Interviewer: The target is a HEAT repeat domain-containing protein.
Target sequence: MVNIGEDRELLKELREITKNKEIWNVVINEVAAKLNENHSDDVKAKVLWLLGEMGLNHPLEVEKYVADIASYLHDDCSKLRERSVNALGRIGRADKHLIVPYLDKIMEMRKNNVEFVFIA
The starting binder is a 64-residue minibinder.
Starting sequence: SKEEIEEIAKEILIILKIQLIILRFRYDDGEIDEEEFERLERKVEKKIDKYRKILGEDDYEDED

The two are predicted to dock like this:
Amino acid sequence: MVNIGEDRELLKELREITKNKEIWNVVINEVAAKLNENHSDDVKAKVLWLLGEMGLNHPLEVEKYVADIASYLHDDCSKLRERSVNALGRIGRADKHLIVPYLDKIMEMRKNNVEFVFIA
Amino acid sequence: SKEEIEEIAKEILIILKIQLIILRFRYDDGEIDEEEFERLERKVEKKIDKYRKILGEDDYEDED
């Protein structure tokens, strides 16, 4: 069961990591592990965003986690879907070949979202 | 309702982030030059900022 106090502390920790780019290459594995743990959507959203920024600066170190990030492209939570595609975009800006395997899925998302917005 | 407006805004943000990915590939493939890429990127980012504000700073990366 997710502890609300633990989530608040995790978000503070993630925020501090964000401010200290000099340690990013050391903590990437620890940050990415949180996607496979039982955490709230808010924690996962912050992790996804941070992994995108880390991948922009350290694409080789994030490469092995791209599949985990992409698994959120179809999440039920729209915030997590947005953070997933944002992270893939940041990683792809550094090295586009890392996201090529997911381009078809990304383009399907674009088509579906356009139809949703148009109908609404 | 506020919830419906926010859900639509999140879906629009997904579209806009995908447009940034498309722009990068068009630039890398030589379809647009650096000046045009930067111009189009700025336009998309302004729209992103608009919808981020509709969602509120607390809902979306407001502490970066």

Designer: Every structure and binding effect we discuss is a computer prediction; none has been measured in a laboratory.

Interviewer: The first candidate is Y60→H, in the loop after the binder's second helix. Does the swap weaken predicted binding?

Designer: In the working design, Y60 has no steady contact with the target. No, predicted binding looks unaffected. H60 finds no steady partner either, so one idle side chain probably replaces another. Y60 stays.

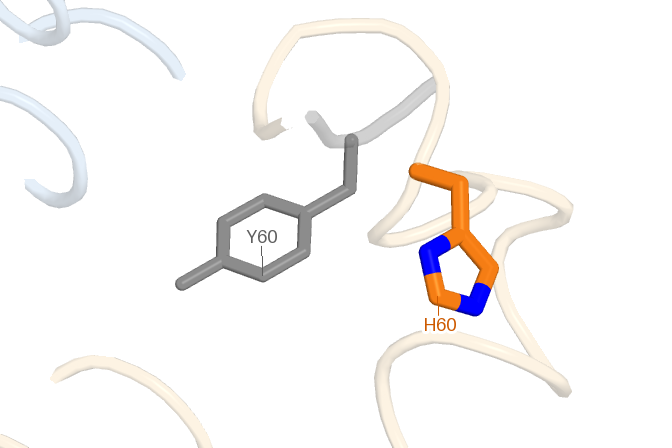
Close-up of Y60→H with the old side chain in gray, the new one in orange and any nearby target residues in blue, though none is close enough to draw; the old binder is laid onto the new pose. The close-ups each come from a single predicted structure, whose polar contacts are dashed; some don't hold up in repeat predictions, and the text doesn't count them.

Interviewer: Next door is D59→E. Quick sanity check: predicted gain, loss, or wash?

Designer: D59 sits in the same loop and only grazes the target's K79 and R83. It's a predicted wash. E59 keeps the negative charge but makes no steady contact, and since the original touch was so light, there was probably little to lose. D59 stays.

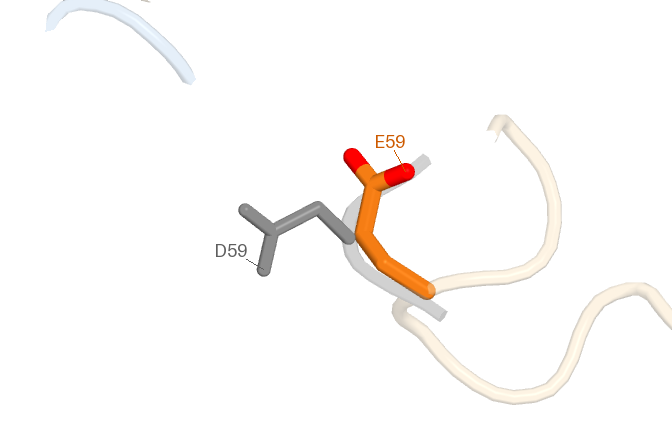
Close-up of D59→E, with no target residue close enough to be drawn.

Interviewer: Now E7→L, near the start of helix 1. Does it weaken or strengthen predicted binding to the target?

Designer: E7 hydrogen-bonds to the target's S78. Neither; the prediction holds steady. L7 gives up that bond and rests against the target's F116 instead. A greasy contact may be making up for the lost polar one. The working design keeps E7.

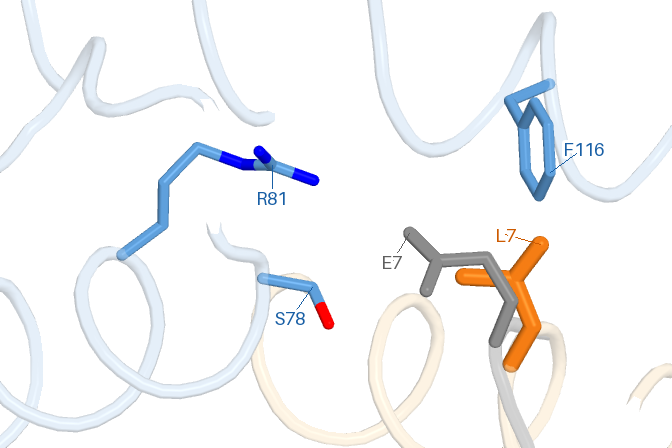
Close-up of E7→L, with the target's S78, R81 and F116.

Interviewer: Identify the impact of I18→M on the predicted binding strength.

Designer: I18 is in the middle of helix 1, where it nestles against the target's V85, I106, M109 and R110. Predicted binding strength decreases. The model no longer settles on a placement it trusts, so there are no new contacts to read. Methionine is greasy too, so lost greasiness can't be the reason; its longer, unbranched shape may simply suit this spot less well. I18 stays.

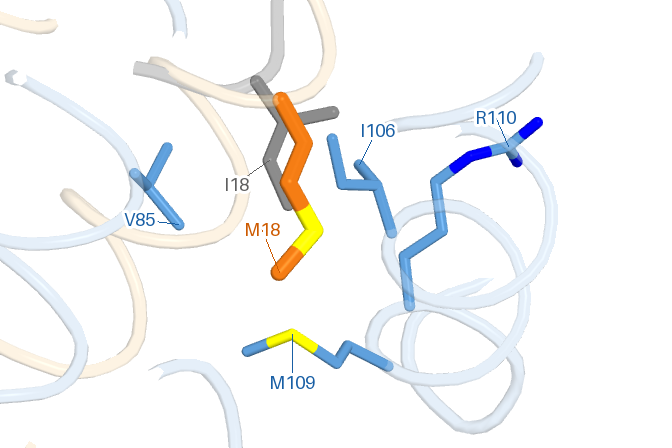
Close-up of I18→M, with the target's V85, I106, M109 and R110.

Interviewer: Then a double swap on helix 1, I12→R/I14→N. Does it weaken predicted binding?

Designer: I12 lies against the target's V117, while I14 touches the target's R81, E82 and N113. Yes, it's predicted to weaken it. Again the model gives no dependable placement. Putting a charge beside V117 is a plausible problem, but the two swaps came together, so I can't say how much either one matters. Both isoleucines stay.

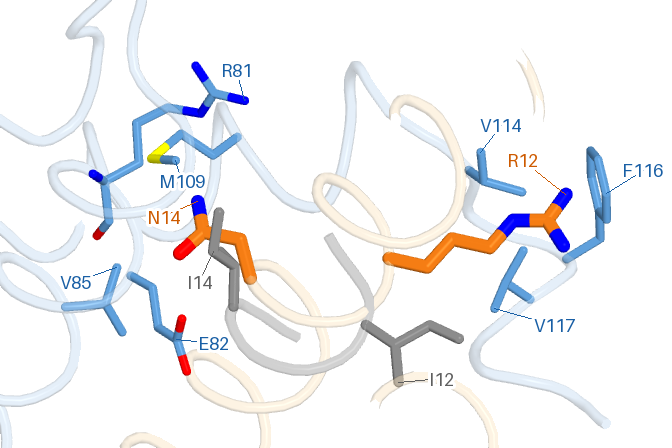
Close-up of I12→R/I14→N, with the target's R81, E82, V85, M109, V114, F116 and V117.

Interviewer: Back to position 18, this time with I18→Q. Predicted gain, loss, or wash?

Designer: The isoleucine there still has the same neighbors, the target's V85, I106, M109 and R110. It's a predicted loss, and a large one, clearly below the working design. There's no reliable placement for Q18. Like methionine, glutamine lacks isoleucine's branched shape, and it also puts a polar group among mostly greasy neighbors, which probably adds to the cost. I18 stays.

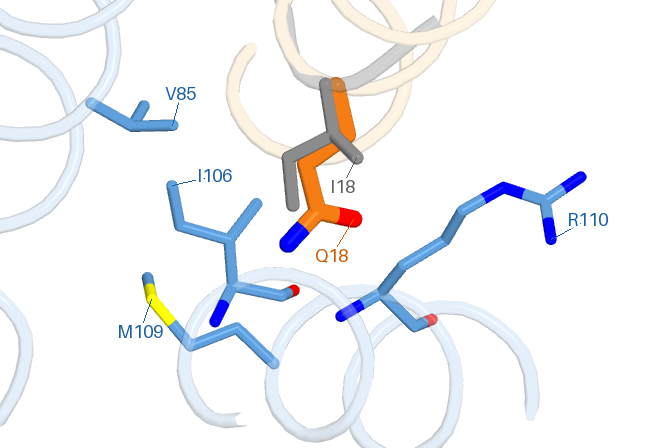
Close-up of I18→Q, laid onto the earlier design's pose, with the target's V85, I106, M109 and R110.

Interviewer: What about F25→M, toward the end of helix 1? Does it weaken or strengthen predicted binding?

Designer: F25 lies across the target's K96, I99, V100 and L103. Neither; the prediction is steady. M25 keeps I99 and L103 but lets go of K96 and V100, and the neighboring R24 loses its hydrogen bond to the backbone of the target's R93. On contacts alone you might expect a cost, but none shows. Methionine is also large and greasy, which may be enough here. F25 stays.

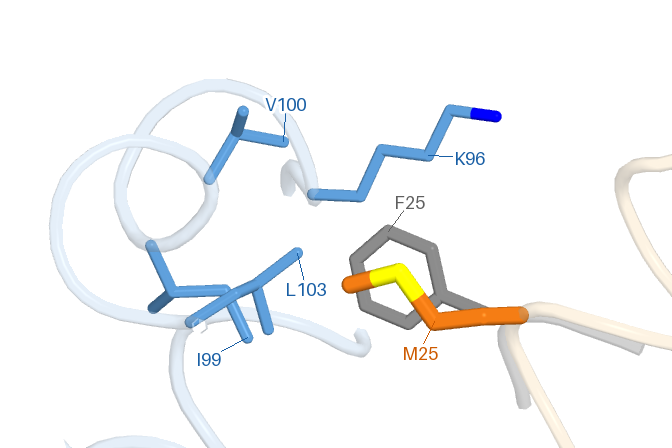
Close-up of F25→M, with the target's K96, I99, V100 and L103.

Interviewer: Now I15→N, also on helix 1. Identify its impact on predicted binding strength.

Designer: I15 packs against the target's N113 and V114. Predicted binding strength increases, so N15 joins the working design. The contacts shift rather than simply grow. N15 only brushes the target's M109, R110 and K111, and the binder's E11 loses its contacts with N113. In exchange, I14 picks up M109 and I18 picks up M107. A polar side chain probably sits more comfortably than isoleucine beside R110 and K111.

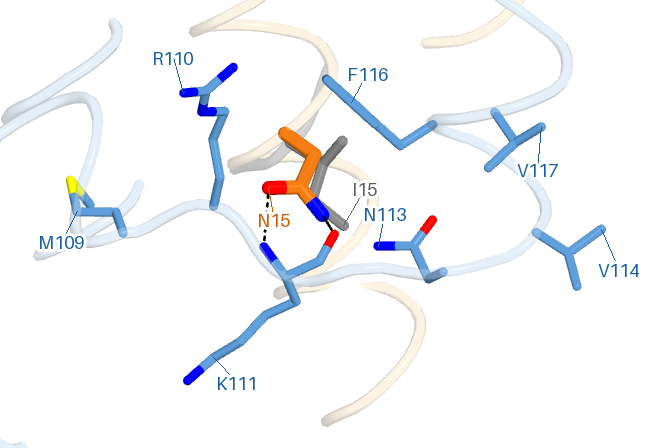
Close-up of I15→N, with the target's M109, R110, K111, N113, V114, F116 and V117.

Interviewer: With N15 in place, does I21→S weaken predicted binding?

Designer: I21 is on helix 1, resting against the target's G89 and I106. Yes, it's predicted to weaken it by a wide margin. The model offers no trustworthy placement for S21. Serine is small and polar, so it probably can't replace the greasy bulk that faces I106. I21 stays.

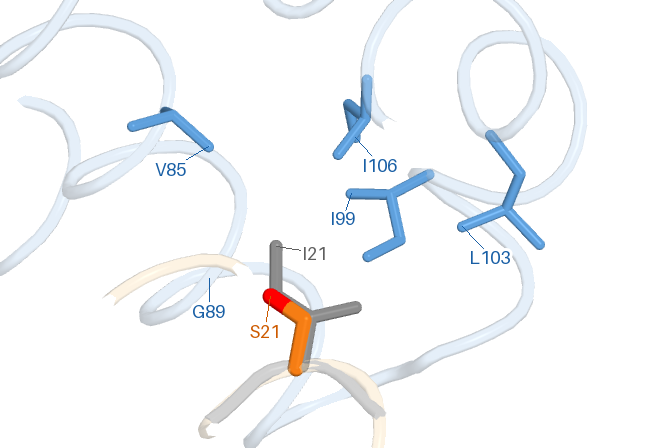
Close-up of I21→S, laid onto the earlier design's pose, with the target's V85, G89, I99, L103 and I106.

Interviewer: Over to helix 2 for E41→Y. Predicted gain, loss, or wash?

Designer: E41 forms a salt bridge with the target's R93. It's a predicted loss. Y41 still leans on R93, but it's uncharged, so the salt bridge is gone. That missing charge pairing is the likely reason. E41 stays.

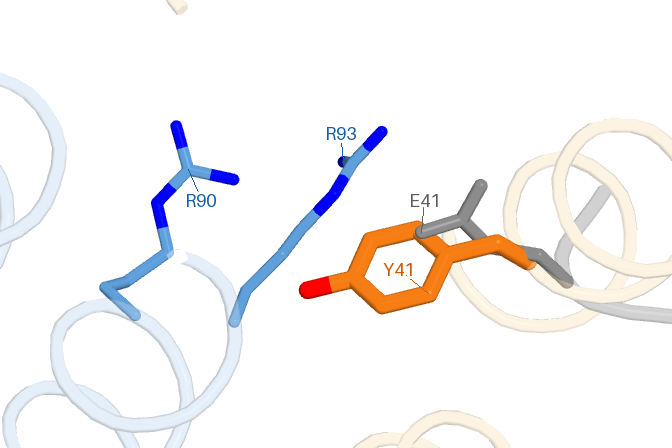
Close-up of E41→Y, with the target's R90 and R93.

Interviewer: Next is a pair, L16→I on helix 1 and E61→F in the tail loop. Does L16→I/E61→F weaken or strengthen predicted binding?

Designer: L16 has no steady contact with the target. E61 makes a salt bridge with the target's K46 and also touches W49. The pair weakens predicted binding. I16 still touches nothing steadily, while F61 lies against K46 and W49 without a charge to offer K46. Losing that salt bridge may be what hurts, but the candidate doesn't separate the two swaps. Both original residues stay.

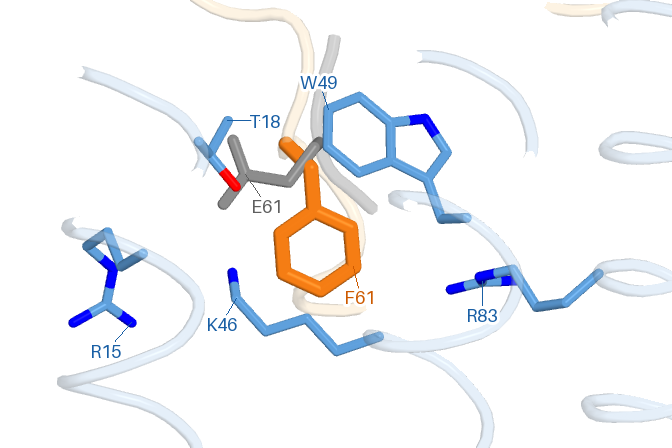
Close-up of E61→F from the L16→I/E61→F candidate, with the target's R15, T18, K46, W49 and R83.

Interviewer: Position 59 again, now as D59→T. Identify the impact on predicted binding strength.

Designer: In the current working design, D59 makes salt bridges with the target's K79 and R83, a firmer hold than it had at the start. Even so, predicted binding strength is unaffected. T59 gives up the charge but hydrogen-bonds to R83 and rests against it. That polar contact may be compensation enough. D59 stays.

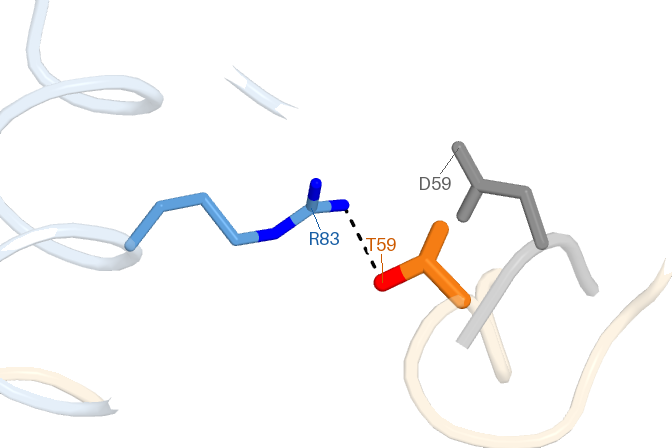
Close-up of D59→T, with the old binder laid onto the new pose and the target's R83.

Interviewer: Does R24→Y, on helix 1, weaken predicted binding?

Designer: R24 packs on the target's R93 and hydrogen-bonds to its backbone, but it also brings one positive charge close to another. No, the swap is predicted to strengthen binding, and Y24 is carried forward. Y24 still packs on R93, now without the extra positive charge, and relief from that repulsion is the likely benefit. Elsewhere, the binder's D62 gains a salt bridge with the target's K46, which may also help.

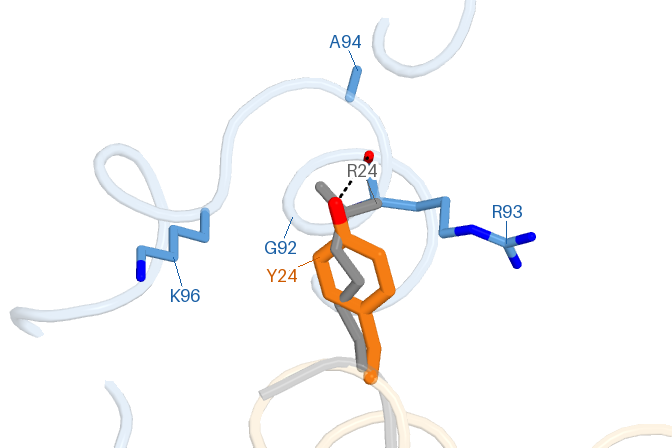
Close-up of R24→Y, with the target's G92, R93, A94 and K96.

Interviewer: With N15 and Y24 both in the working design, here's I21→V/D28→Q. Predicted gain, loss, or wash?

Designer: Both sit on helix 1. I21 packs against the target's G89 and I106, and D28 pairs its charge with the target's K96. It's a predicted loss. V21 makes only light contact, with V85, G89, I99 and L103. Q28 actually gains hydrogen bonds to the backbone of G92, R93 and K96, but it can't keep the salt bridge. Valine's smaller side chain or the missing charge could be responsible, and this pair can't tell us which. Neither swap is kept.

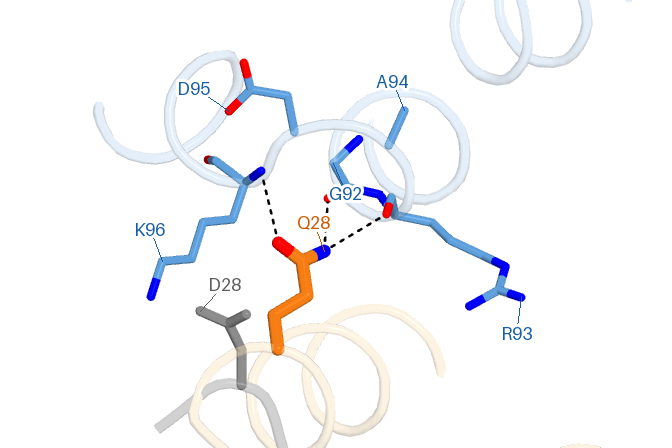
Close-up of D28→Q from the I21→V/D28→Q candidate, with the target's G92, R93, A94, D95 and K96.

Interviewer: Another helix 1 pair, E7→R/I22→N. Does it weaken or strengthen predicted binding?

Designer: E7 hydrogen-bonds to the target's S78, and I22 packs against the target's M107. The pair weakens predicted binding, and by a lot. Neither new residue gets a dependable placement. Losing E7 was harmless when leucine replaced it, though that doesn't clear arginine. Polar asparagine facing greasy M107 is one likely problem, but the blame can't be divided with certainty. E7 and I22 stay.

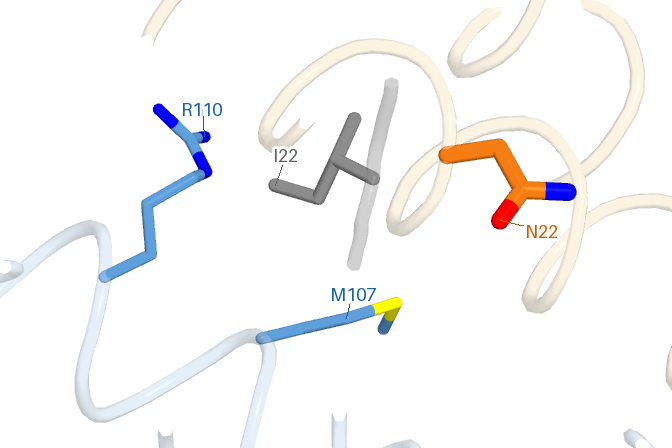
Close-up of I22→N from the E7→R/I22→N candidate, with the target's M107 and R110.

Interviewer: Then K10→Y/L23→I, again on helix 1. Identify the impact on predicted binding strength.

Designer: K10 lies against the target's S78 and K79, and L23 has no steady contact. Predicted binding strength increases, and both swaps enter the working design. Y10 keeps S78 and K79 and adds E82, while I23 still touches nothing steadily. The binder's E57 gains a salt bridge with the target's R83, though F25 loses V100 and D62 loses K46. Tyrosine's broad aromatic surface may explain the wider contact at position 10, but the gain belongs to the pair.

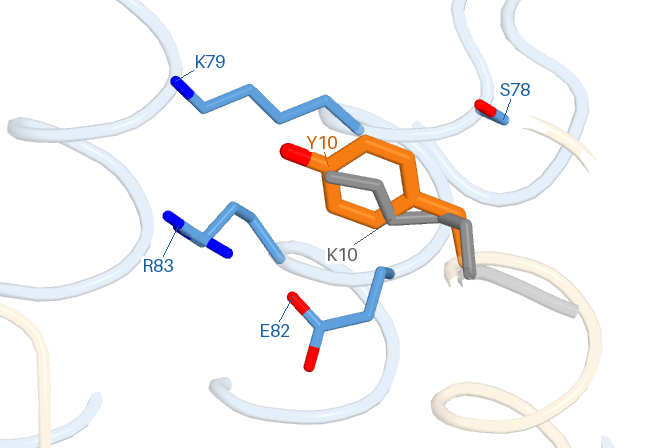
Close-up of K10→Y from the K10→Y/L23→I candidate, with the target's S78, K79, E82 and R83.

Interviewer: Back in the tail loop, does Y60→P weaken predicted binding?

Designer: Y60 now lightly touches the target's K46 and W49. No, predicted binding looks unaffected. P60 keeps only a faint touch on K46. As with histidine at this position, there was probably too little contact for the change to matter. Y60 stays.

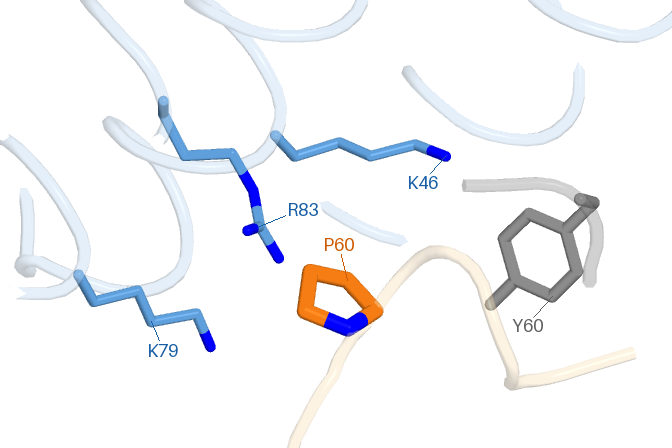
Close-up of Y60→P, with the old binder laid onto the new pose and the target's K46, K79 and R83.

Interviewer: And L16→Y on helix 1: predicted gain, loss, or wash?

Designer: L16 now packs against the target's V117. It's a predicted wash. Y16 has no steady contact, so the touch on V117 disappears without a visible penalty; that contact probably contributes little. L16 stays.

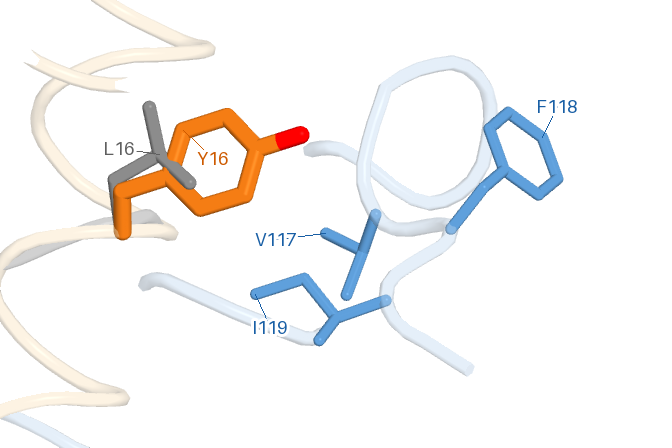
Close-up of L16→Y, with the target's V117, F118 and I119.

Interviewer: So which design ends up best overall?

Designer: The one carrying I15→N, R24→Y and K10→Y/L23→I. It's predicted to bind far better than the starting design, and the model is confident in its interface.
Final sequence: SKEEIEEIAYEILINLKIQLIIIYFRYDDGEIDEEEFERLERKVEKKIDKYRKILGEDDYEDED

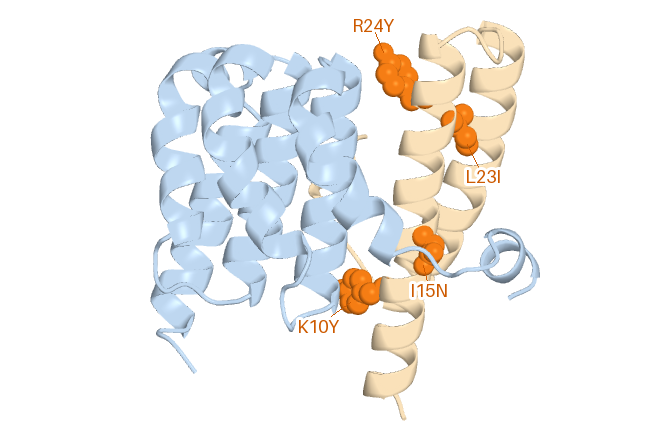
The whole final complex, with the target in pale blue, the binder in pale orange and the side chains that differ from the start as orange spheres.

Interviewer: What does this target want from a binder, then?

Designer: The predictions favor a first helix with a greasy face. I18 matters most clearly: methionine weakens predicted binding there and glutamine weakens it far more, so keep isoleucine against the target's I106, M107 and M109. Position 21 also wants greasy bulk. Serine is predicted to be very costly, and valine came with a loss, though D28→Q was alongside it. I'd keep I12, I14 and I22 greasy as well, with less certainty, because their polar replacements were only tried in pairs. Position 25 accepts either phenylalanine or methionine.

Interviewer: And where do polar or aromatic residues belong?

Designer: Asparagine suits position 15, near the target's R110 and K111. Tyrosine suits position 24, where it packs on R93 without adding a positive charge. Tyrosine at position 10 looks favorable too, but it was only tested together with L23→I.

Interviewer: What about charge?

Designer: The target shows the binder several positive residues, so acids in the right places help. E41 facing R93 is the best supported. D28 facing K96 and E61, which reaches K46 or R83 depending on the design, are sensible to keep, though their replacements were tested only in pairs. Avoid placing positive charges beside the target's arginines and lysines, and avoid polar groups in the greasy stretch of helix 1. Positions 59 and 60 tolerate every swap tried, position 7 accepts leucine, and position 16 accepts tyrosine, so the predictions give little reason to focus there.